Student: The target is a DUF2604 domain-containing protein from Alphaproteobacteria: MSDKSNHKKGDDHGDGGDKKVDLTLVVSSTEVTVKAKLEDTLLEVAEIALKKSENLGRPVADWVLRKEDGEELDLSRTVASYGFNDGDLLSLALKAGVAG

The starting binder is a nanobody: QVQLQESGGGLVQAGGSLRLSCAASGSLDNIFFEGWYRQAPGKQRELVAAIGFRGSTFYANSVKGRFTISRDNAANTVYLQMNSLKPEDTAVYYCNVKELLEDDSLSSYWGQGTQVTVSS

Here is the predicted structure of the unmutated complex.
């Protein structure tokens, strides 16, 4: 949240790596927060969420990440490409038939 | 301080193969991700392939079955083998390594990129 006119600007730094969004992920029944850089992909978001919720037994490829409206998200895309806001809620659930 | 150097890019005909290498200098204590991203002109950067936490691999749908990521621990190098290349694979390819920090956020290291151009 910018609250001042003096944004950080690194003279020799890249400017795309500083911006973050807080995403809330419901991993099966466990809610976790991921502080994601806009340049991170949804793969990274999902992996952090799986680690934080201790869902360590299956590879990320067995899971589906969705927005509240049910839209399935592409893990290869960046956080920036979806335009999330702080506190946006996502779900991460095992693909049908995998949980067996 | 870690530095990443990509190599192996170039011009290739459709159907051809290239192997990208990403050599790391320095050391990282808590590697969480190693991966390859690509960015075509006017497009957003996208993940191509990654080796994630605990060593599992991930591939974008557009490259699955054609590209293979691997790691040589002795050489501290990550490879991307690209087979059956298509013109839509044309992009600058970037190596990326992410370190997991104590607050569970990620700190990134990026290479400078290597151009891959696939002609029809």
């Amino acid at each position: 949240m910018s609250d001042k006119s003096n944004h950080k600007k690194g003279d020799d730094h890249g400017d795309g790596g500083d911006k973050k969004v807080d995403l809330t992920l419901v991993v099966s029944s466990t809610e976790v927060t991921v502080k994601a850089k806009l340049e991170d992909t949804l793969l990274e978001v999902a992996e952090i969420a799986l680690k934080k919720s201790e869902n360590l037994g299956r590879p990320v490829a067995d899971w589906v990440l969705r927005k509240e409206d049910g839209e399935e998200l592409d893990l290869s895309r960046t956080v920036a490409s979806y335009g999330f806001n702080d506190g946006d809620l996502l779900s991460l659930a095992l693909k049908a038939g995998v949980a067996g | 301080q870690v530095q990443l150097q990509e190599s192996g890019g170039g011009l290739v005909q459709a159907g051809g193969s290239l192997r990208l290498s990403c050599a790391a200098s320095g050391s990282l204590d808590n590697i969480f991700f190693e991966g390859w991203y690509r960015q075509a002109p006017g497009k957003q950067r996208e993940l191509v392939a990654a080796i994630g936490f605990r060593g599992s691999t991930f591939y974008a749908n557009s490259v699955k079955g054609r590209f293979t990521i691997s790691r040589d621990n002795a050489a501290n190098t990550v490879y991307l083998q690209m087979n059956s290349l298509k013109p839509e694979d044309t992009a600058v390819y970037y190596c990326n390594v992410k370190e997991l920090l104590e607050d569970d956020s990620l700190s990134s290291y990026w290479g400078q990129g290597t151009q891959v151009t696939v002609s029809s």

Where do they meet?

Tutor: Mainly along the target helix bearing Leu43, Glu44, Glu47, Ile48 and Lys51, and at nearby loops. All structures and outcomes here come from computation, not experiment. Numbering is sequential along each chain, without an antibody scheme.

Student: What does p.Glu34Ser/p.Ser56Asp/p.Phe58Tyr/p.Ser105Thr do to the nanobody?

Tutor: In CDR2, Ser56 grazes target Glu47 and Pro59, and Phe58 rests on target Leu43, Leu75 and Ser76; the other two lack steady contacts. The design outperforms in silico and becomes the current lead. Asp56 hydrogen-bonds to the target's Val60 backbone, Thr105 meets target Lys20 and Lys35, and binder Arg54 pairs with target Glu47. Together these may outweigh Asp56's nearness to that acid.

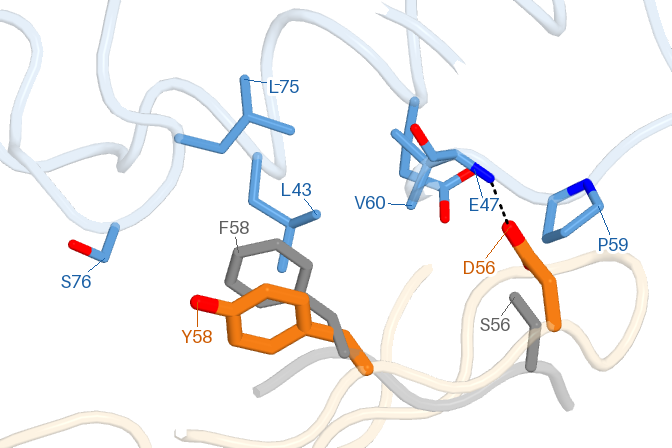
p.Phe58Tyr/p.Ser56Asp, with old side chains gray, new ones orange, and target residues, including Leu43, Glu47 and Val60, blue. The close-ups each come from a single predicted structure, whose polar contacts are dashed; some don't hold up in repeat predictions, and the text doesn't count them.

Student: And p.Phe33His/p.Gly52Lys/p.Phe53Tyr/p.Tyr58Asn?

Tutor: Phe33 covers target Leu43, Glu44 and Glu47; Gly52 skims target Glu47; Phe53 meets target Lys51 and Leu56; Tyr58 touches target Leu43. Predicted affinity falls sharply. No reliable pose emerges, so contacts cannot explain why.

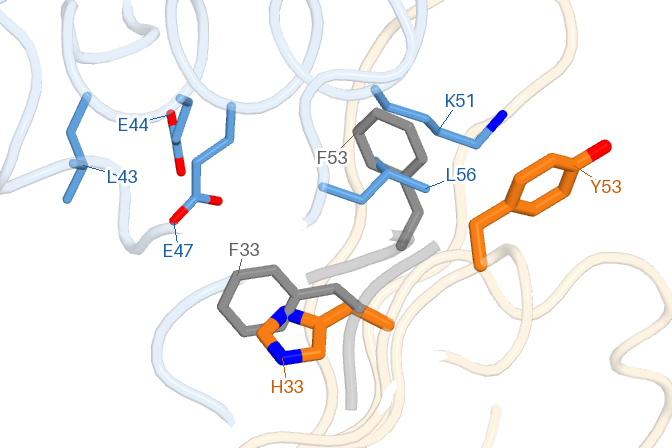
p.Phe33His/p.Phe53Tyr with target Leu43, Glu47 and Lys51.

Student: What about p.Phe33Leu/p.Leu106Ile?

Tutor: Phe33 lies on the helix, while CDR3's Leu106 contacts target Glu44 and Ile48 and bonds through its backbone to target Lys37. The pair is predicted to be damaging. The pose is uncertain, and neither substitution can be singled out.

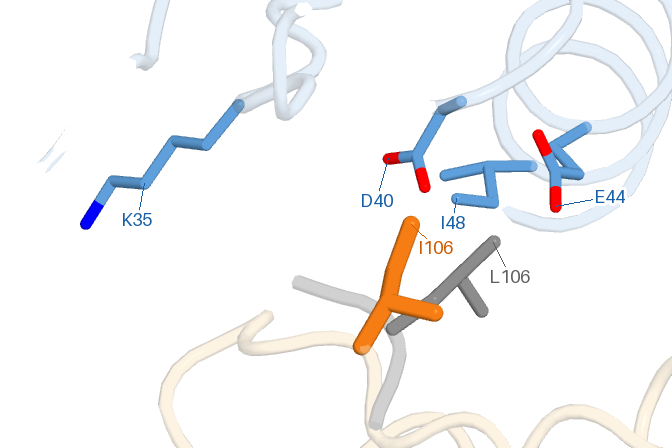
p.Leu106Ile with target Glu44 and Ile48.

Student: And p.Phe32Met/p.Leu106Glu?

Tutor: CDR1's Phe32 lies against target Glu47, Ile48 and Lys51, sharing Ile48 with binder Leu106. There is a large predicted loss. Without a dependable pose, repulsion between the new glutamate and target Glu44 is only a guess.

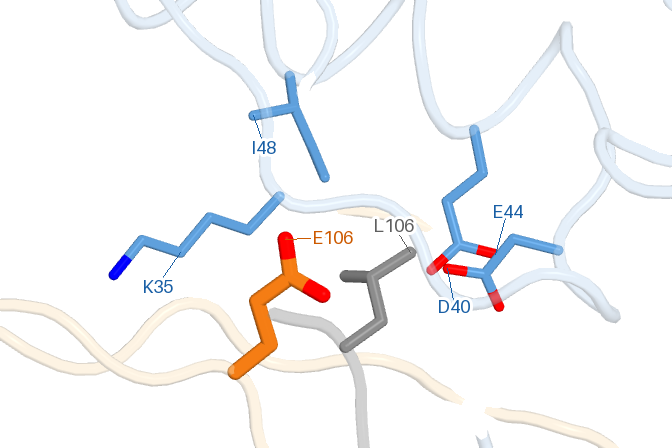
p.Leu106Glu with target Asp40, Glu44 and Ile48.

Student: How does p.Gly52Asn/p.Arg54Leu fare?

Tutor: Gly52 skims target Glu47; Arg54 salt-bridges that acid and bonds to the target backbone at Asn55 and Arg58. The pair is predicted to be tolerated, with no real change, so the current lead stays. Asn52 hydrogen-bonds to target Glu47 and Leu54 retains contact with target Leu56, perhaps offsetting the lost bonds.

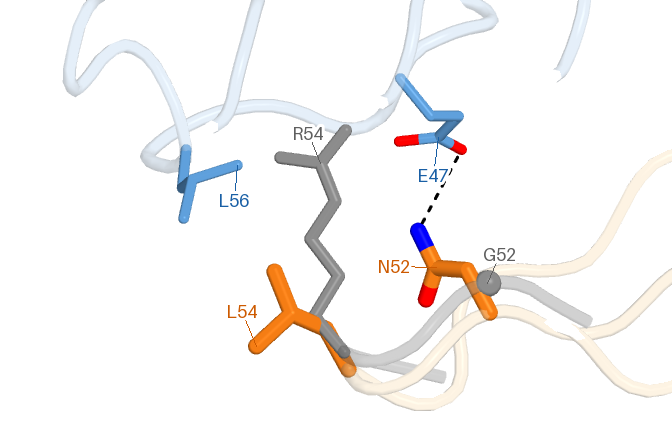
p.Arg54Leu/p.Gly52Asn near target Glu47 and Leu56, with the old binder overlaid on the new pose.

Student: And p.Phe53Tyr alone?

Tutor: Phe53 touches target Lys51 and Leu56. Predicted affinity rises, making this the current lead. Tyr53 keeps only the lysine contact, while binder Arg54 gains a bond to the target's Leu56 backbone, so the benefit may be indirect.

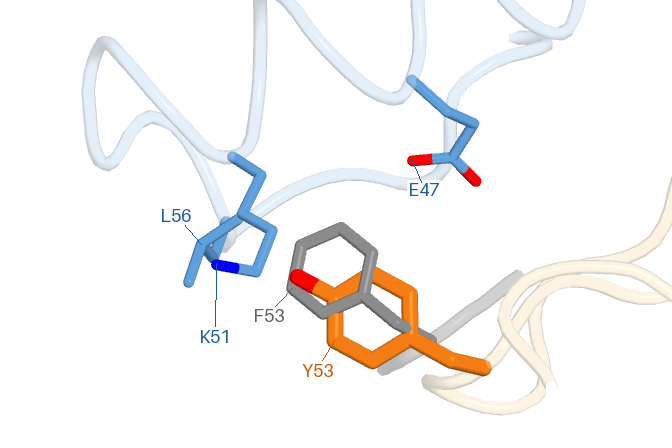
p.Phe53Tyr with target Lys51 and Leu56.

Student: What of p.Phe32Asp/p.Asp56Thr/p.Thr57Ile/p.Leu100Tyr?

Tutor: Phe32 sits on the helix, Asp56 holds target Pro59 and Val60, Thr57 brushes target Ala61, and Leu100 meets target Lys51. This design underperforms badly in silico. Thr56 bonds to target Glu47 and Tyr100 reaches target Ile48, but Asp32 has no stable partner. Losing the ring plausibly contributes.

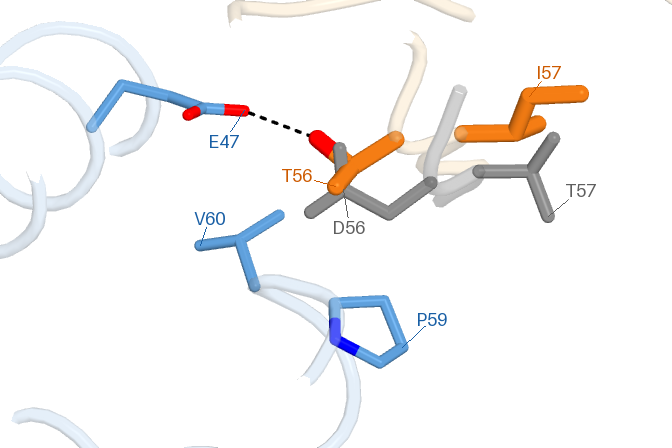
p.Asp56Thr/p.Thr57Ile with target Glu47, Pro59 and Val60.

Student: And p.Phe33Ile/p.Ser108Gly?

Tutor: Phe33 covers target Leu43, Glu44 and Glu47; Ser108 hardly reaches target Glu39. A large predicted gain makes this the current lead. Ile33 keeps target Leu43 and Glu44, Gly108 makes no lasting contact, and binder Lys98 adds a salt bridge to target Asp40. Smaller side chains may seat the loops better, though the credit cannot be divided.

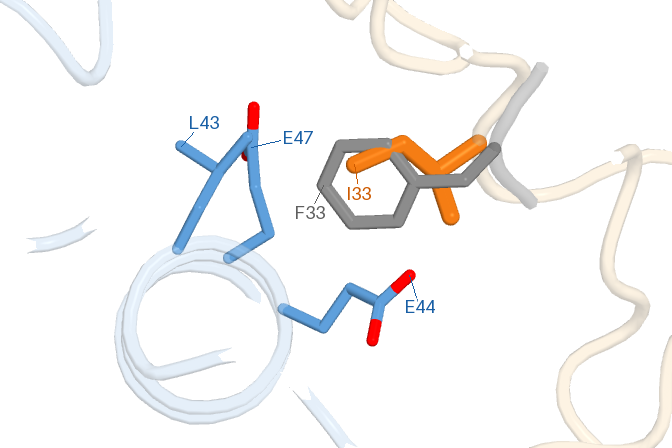
p.Phe33Ile with target Leu43, Glu44 and Glu47.

Student: What happens with p.Tyr58Asn/p.Thr105Ser?

Tutor: Tyr58 now spans target Leu43, Leu75 and Ser76, and Thr105 leans on target Lys20 and Lys35. The design is predicted to bind more weakly. Asn58 retains only target Leu43 and Ser105 scarcely reaches the lysines, suggesting both are too small.

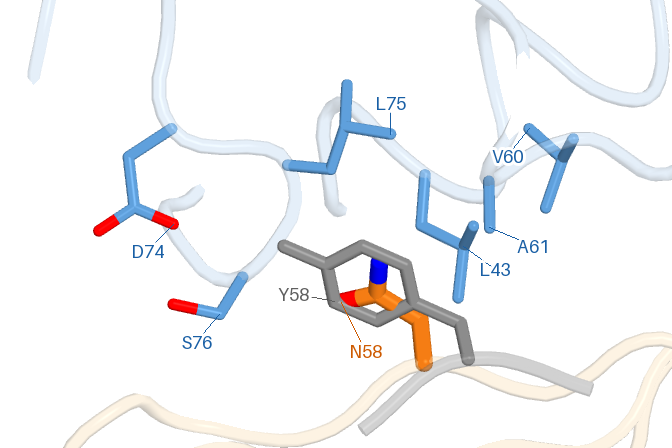
p.Tyr58Asn with target Leu43, Leu75 and Ser76.

Student: And p.Phe32Leu/p.Gly52Ser?

Tutor: Phe32 spans target Glu47, Ile48 and Lys51, while Gly52 grazes the glutamate. Predicted affinity falls. Leu32 keeps only target Glu47 and Ser52 adds little, so reduced helix coverage is a likely cause.

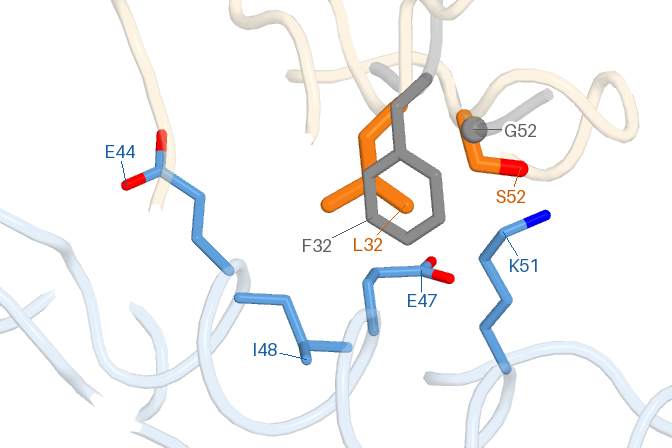
p.Phe32Leu/p.Gly52Ser with target Glu47, Ile48 and Lys51.

Student: How about p.Phe32Tyr/p.Tyr58Phe?

Tutor: Phe32 covers that same patch, and Tyr58 covers target Leu43, Leu75 and Ser76. The swap underperforms in silico. Phe58 preserves its contacts. Tyr32 bonds to the target's Glu47 backbone but leaves target Ile48, and binder Tyr53 leaves target Lys51. The new bond apparently cannot repay the lost packing.

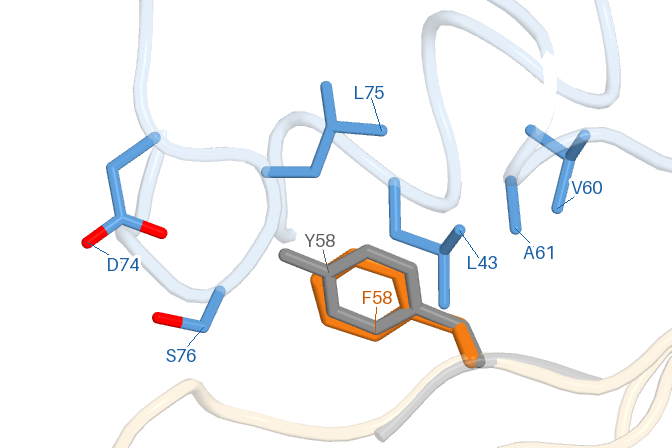
p.Tyr58Phe with target Leu43, Leu75 and Ser76.

Student: And p.Leu100Tyr alone?

Tutor: Leu100 now touches target Ile48 and Lys51. Predicted affinity is essentially unchanged, and the current lead stands. Tyr100 keeps both contacts, although binder Tyr53 loses the lysine, so the ring seems to fit without adding anything.

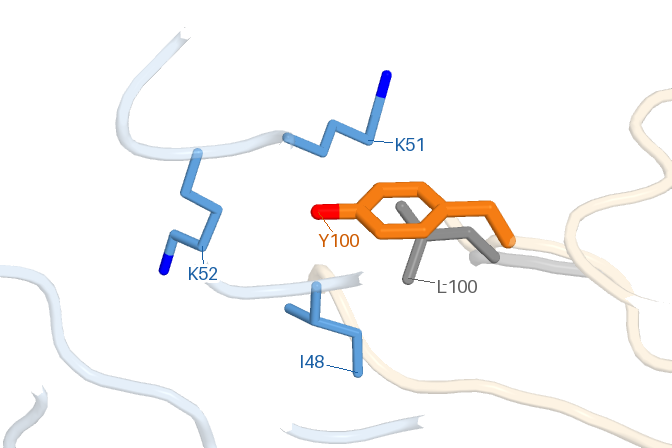
p.Leu100Tyr with target Ile48, Lys51 and Lys52.

Student: What about p.Asp56Glu/p.Tyr58Phe?

Tutor: Asp56 bonds to the target's Val60 backbone, and Tyr58 rests on the patch around target Leu43. The result is a predicted loss. Phe58 again keeps its contacts, but Glu56 loses the bond and presses against like-charged target Glu47. The longer acid may fit poorly, though the missing tyrosine hydroxyl could matter in both Phe58 designs.

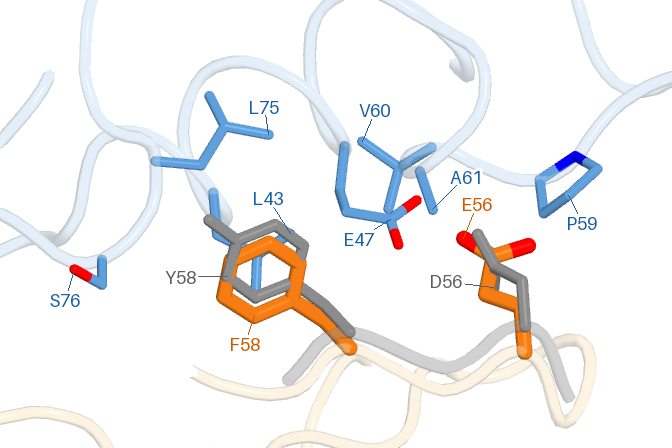
p.Tyr58Phe/p.Asp56Glu with target Leu43, Glu47 and Val60.

Student: And p.Ile33Leu/p.Leu100Ile/p.Asp104Glu/p.Leu106Ile?

Tutor: Ile33, Leu100 and Leu106 line the target helix, and Asp104 salt-bridges target Lys52. This combination is predicted to be damaging. Leu33 and Glu104 preserve their contacts, but Ile100 only grazes the helix and Ile106 loses target Lys37 and Glu44. Branching nearer the backbone may suit these CDR3 positions poorly.

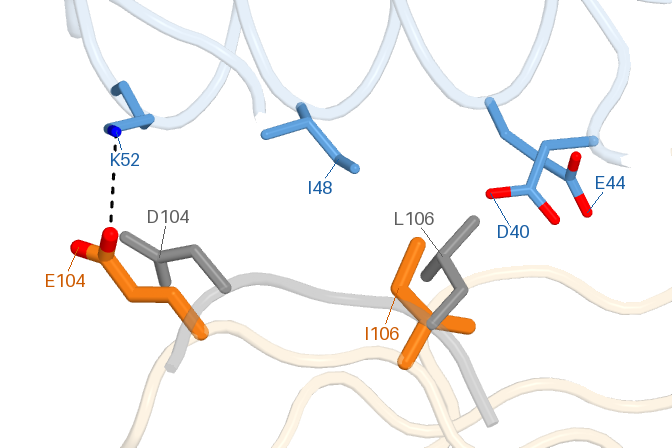
p.Leu106Ile/p.Asp104Glu with target Glu44, Ile48 and Lys52.

Student: How does p.Phe32Trp/p.Leu100Ile do?

Tutor: Both original residues touch target Ile48 and Lys51, and Phe32 also meets target Glu47. The design is predicted to bind far more weakly. Ile100 keeps its contacts this time, whereas Trp32 finds no steady hold, perhaps because it is too bulky.

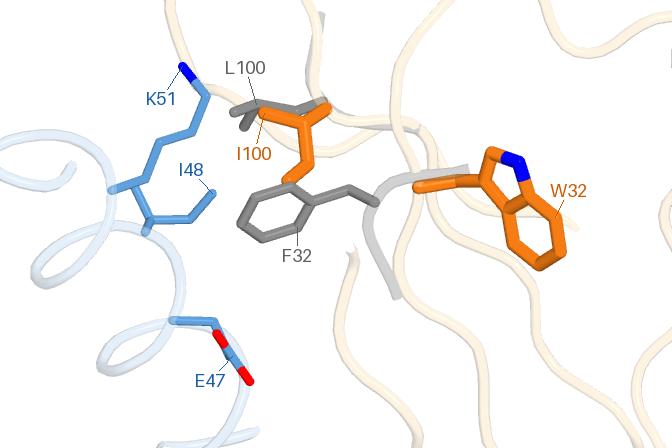
p.Phe32Trp/p.Leu100Ile with target Glu47, Ile48 and Lys51.

Student: And p.Ile33Tyr/p.Ser107Glu?

Tutor: Ile33 sits on target Leu43 and Glu44; Ser107 brushes target Lys37. Predicted affinity falls steeply. Tyr33 adds target Glu47 and Glu107 salt-bridges the lysine, while binder Tyr58 loses target Ser76. These contacts hardly explain such a drop, though a ring at 33 may crowd the interface.

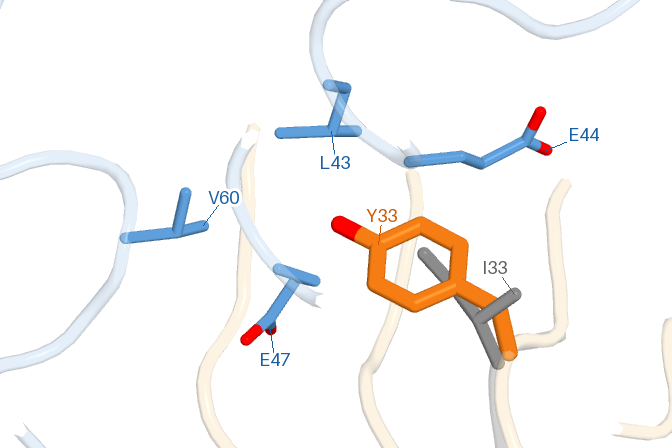
p.Ile33Tyr with target Leu43, Glu44 and Glu47.

Student: Which design is best overall?

Tutor: The one carrying p.Phe33Ile/p.Glu34Ser/p.Phe53Tyr/p.Ser56Asp/p.Phe58Tyr/p.Ser105Thr/p.Ser108Gly. It far outperforms the start in silico, with a confidently modelled interface. Its sequence is: QVQLQESGGGLVQAGGSLRLSCAASGSLDNIFISGWYRQAPGKQRELVAAIGYRGDTYYANSVKGRFTISRDNAANTVYLQMNSLKPEDTAVYYCNVKELLEDDTLSGYWGQGTQVTVSS

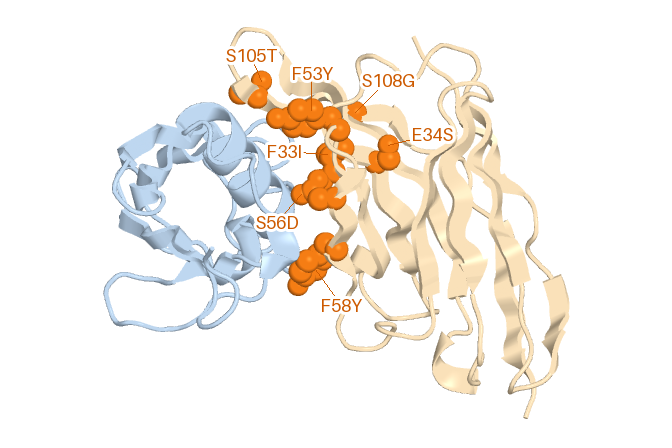
The final complex, with the target pale blue, the binder pale orange, and side chains differing from the start as orange spheres.

Student: So what does this target want from a binder?

Tutor: The predictions favor closely fitting hydrophobic side chains along its helix: binder Phe32 and Leu100 over target Ile48 and Lys51, compact Ile33 and aromatic Tyr58 around target Leu43, and Leu106 against target Glu44 and Ile48. Tyrosine is preferred to phenylalanine at binder position 53 and tolerated at 100.

Around that core, they favor polar partners: binder Tyr37 and Lys98 for target Glu44, Arg54 for target Glu47, Asp104 for target Lys52, and a short Asp56 for the target's Val60 backbone, although no design isolates these.

They disfavor replacing binder Phe32 or Leu106, putting histidine or tyrosine at 33, and shrinking 58 and 105, with the caution that all these warnings come from combined substitutions.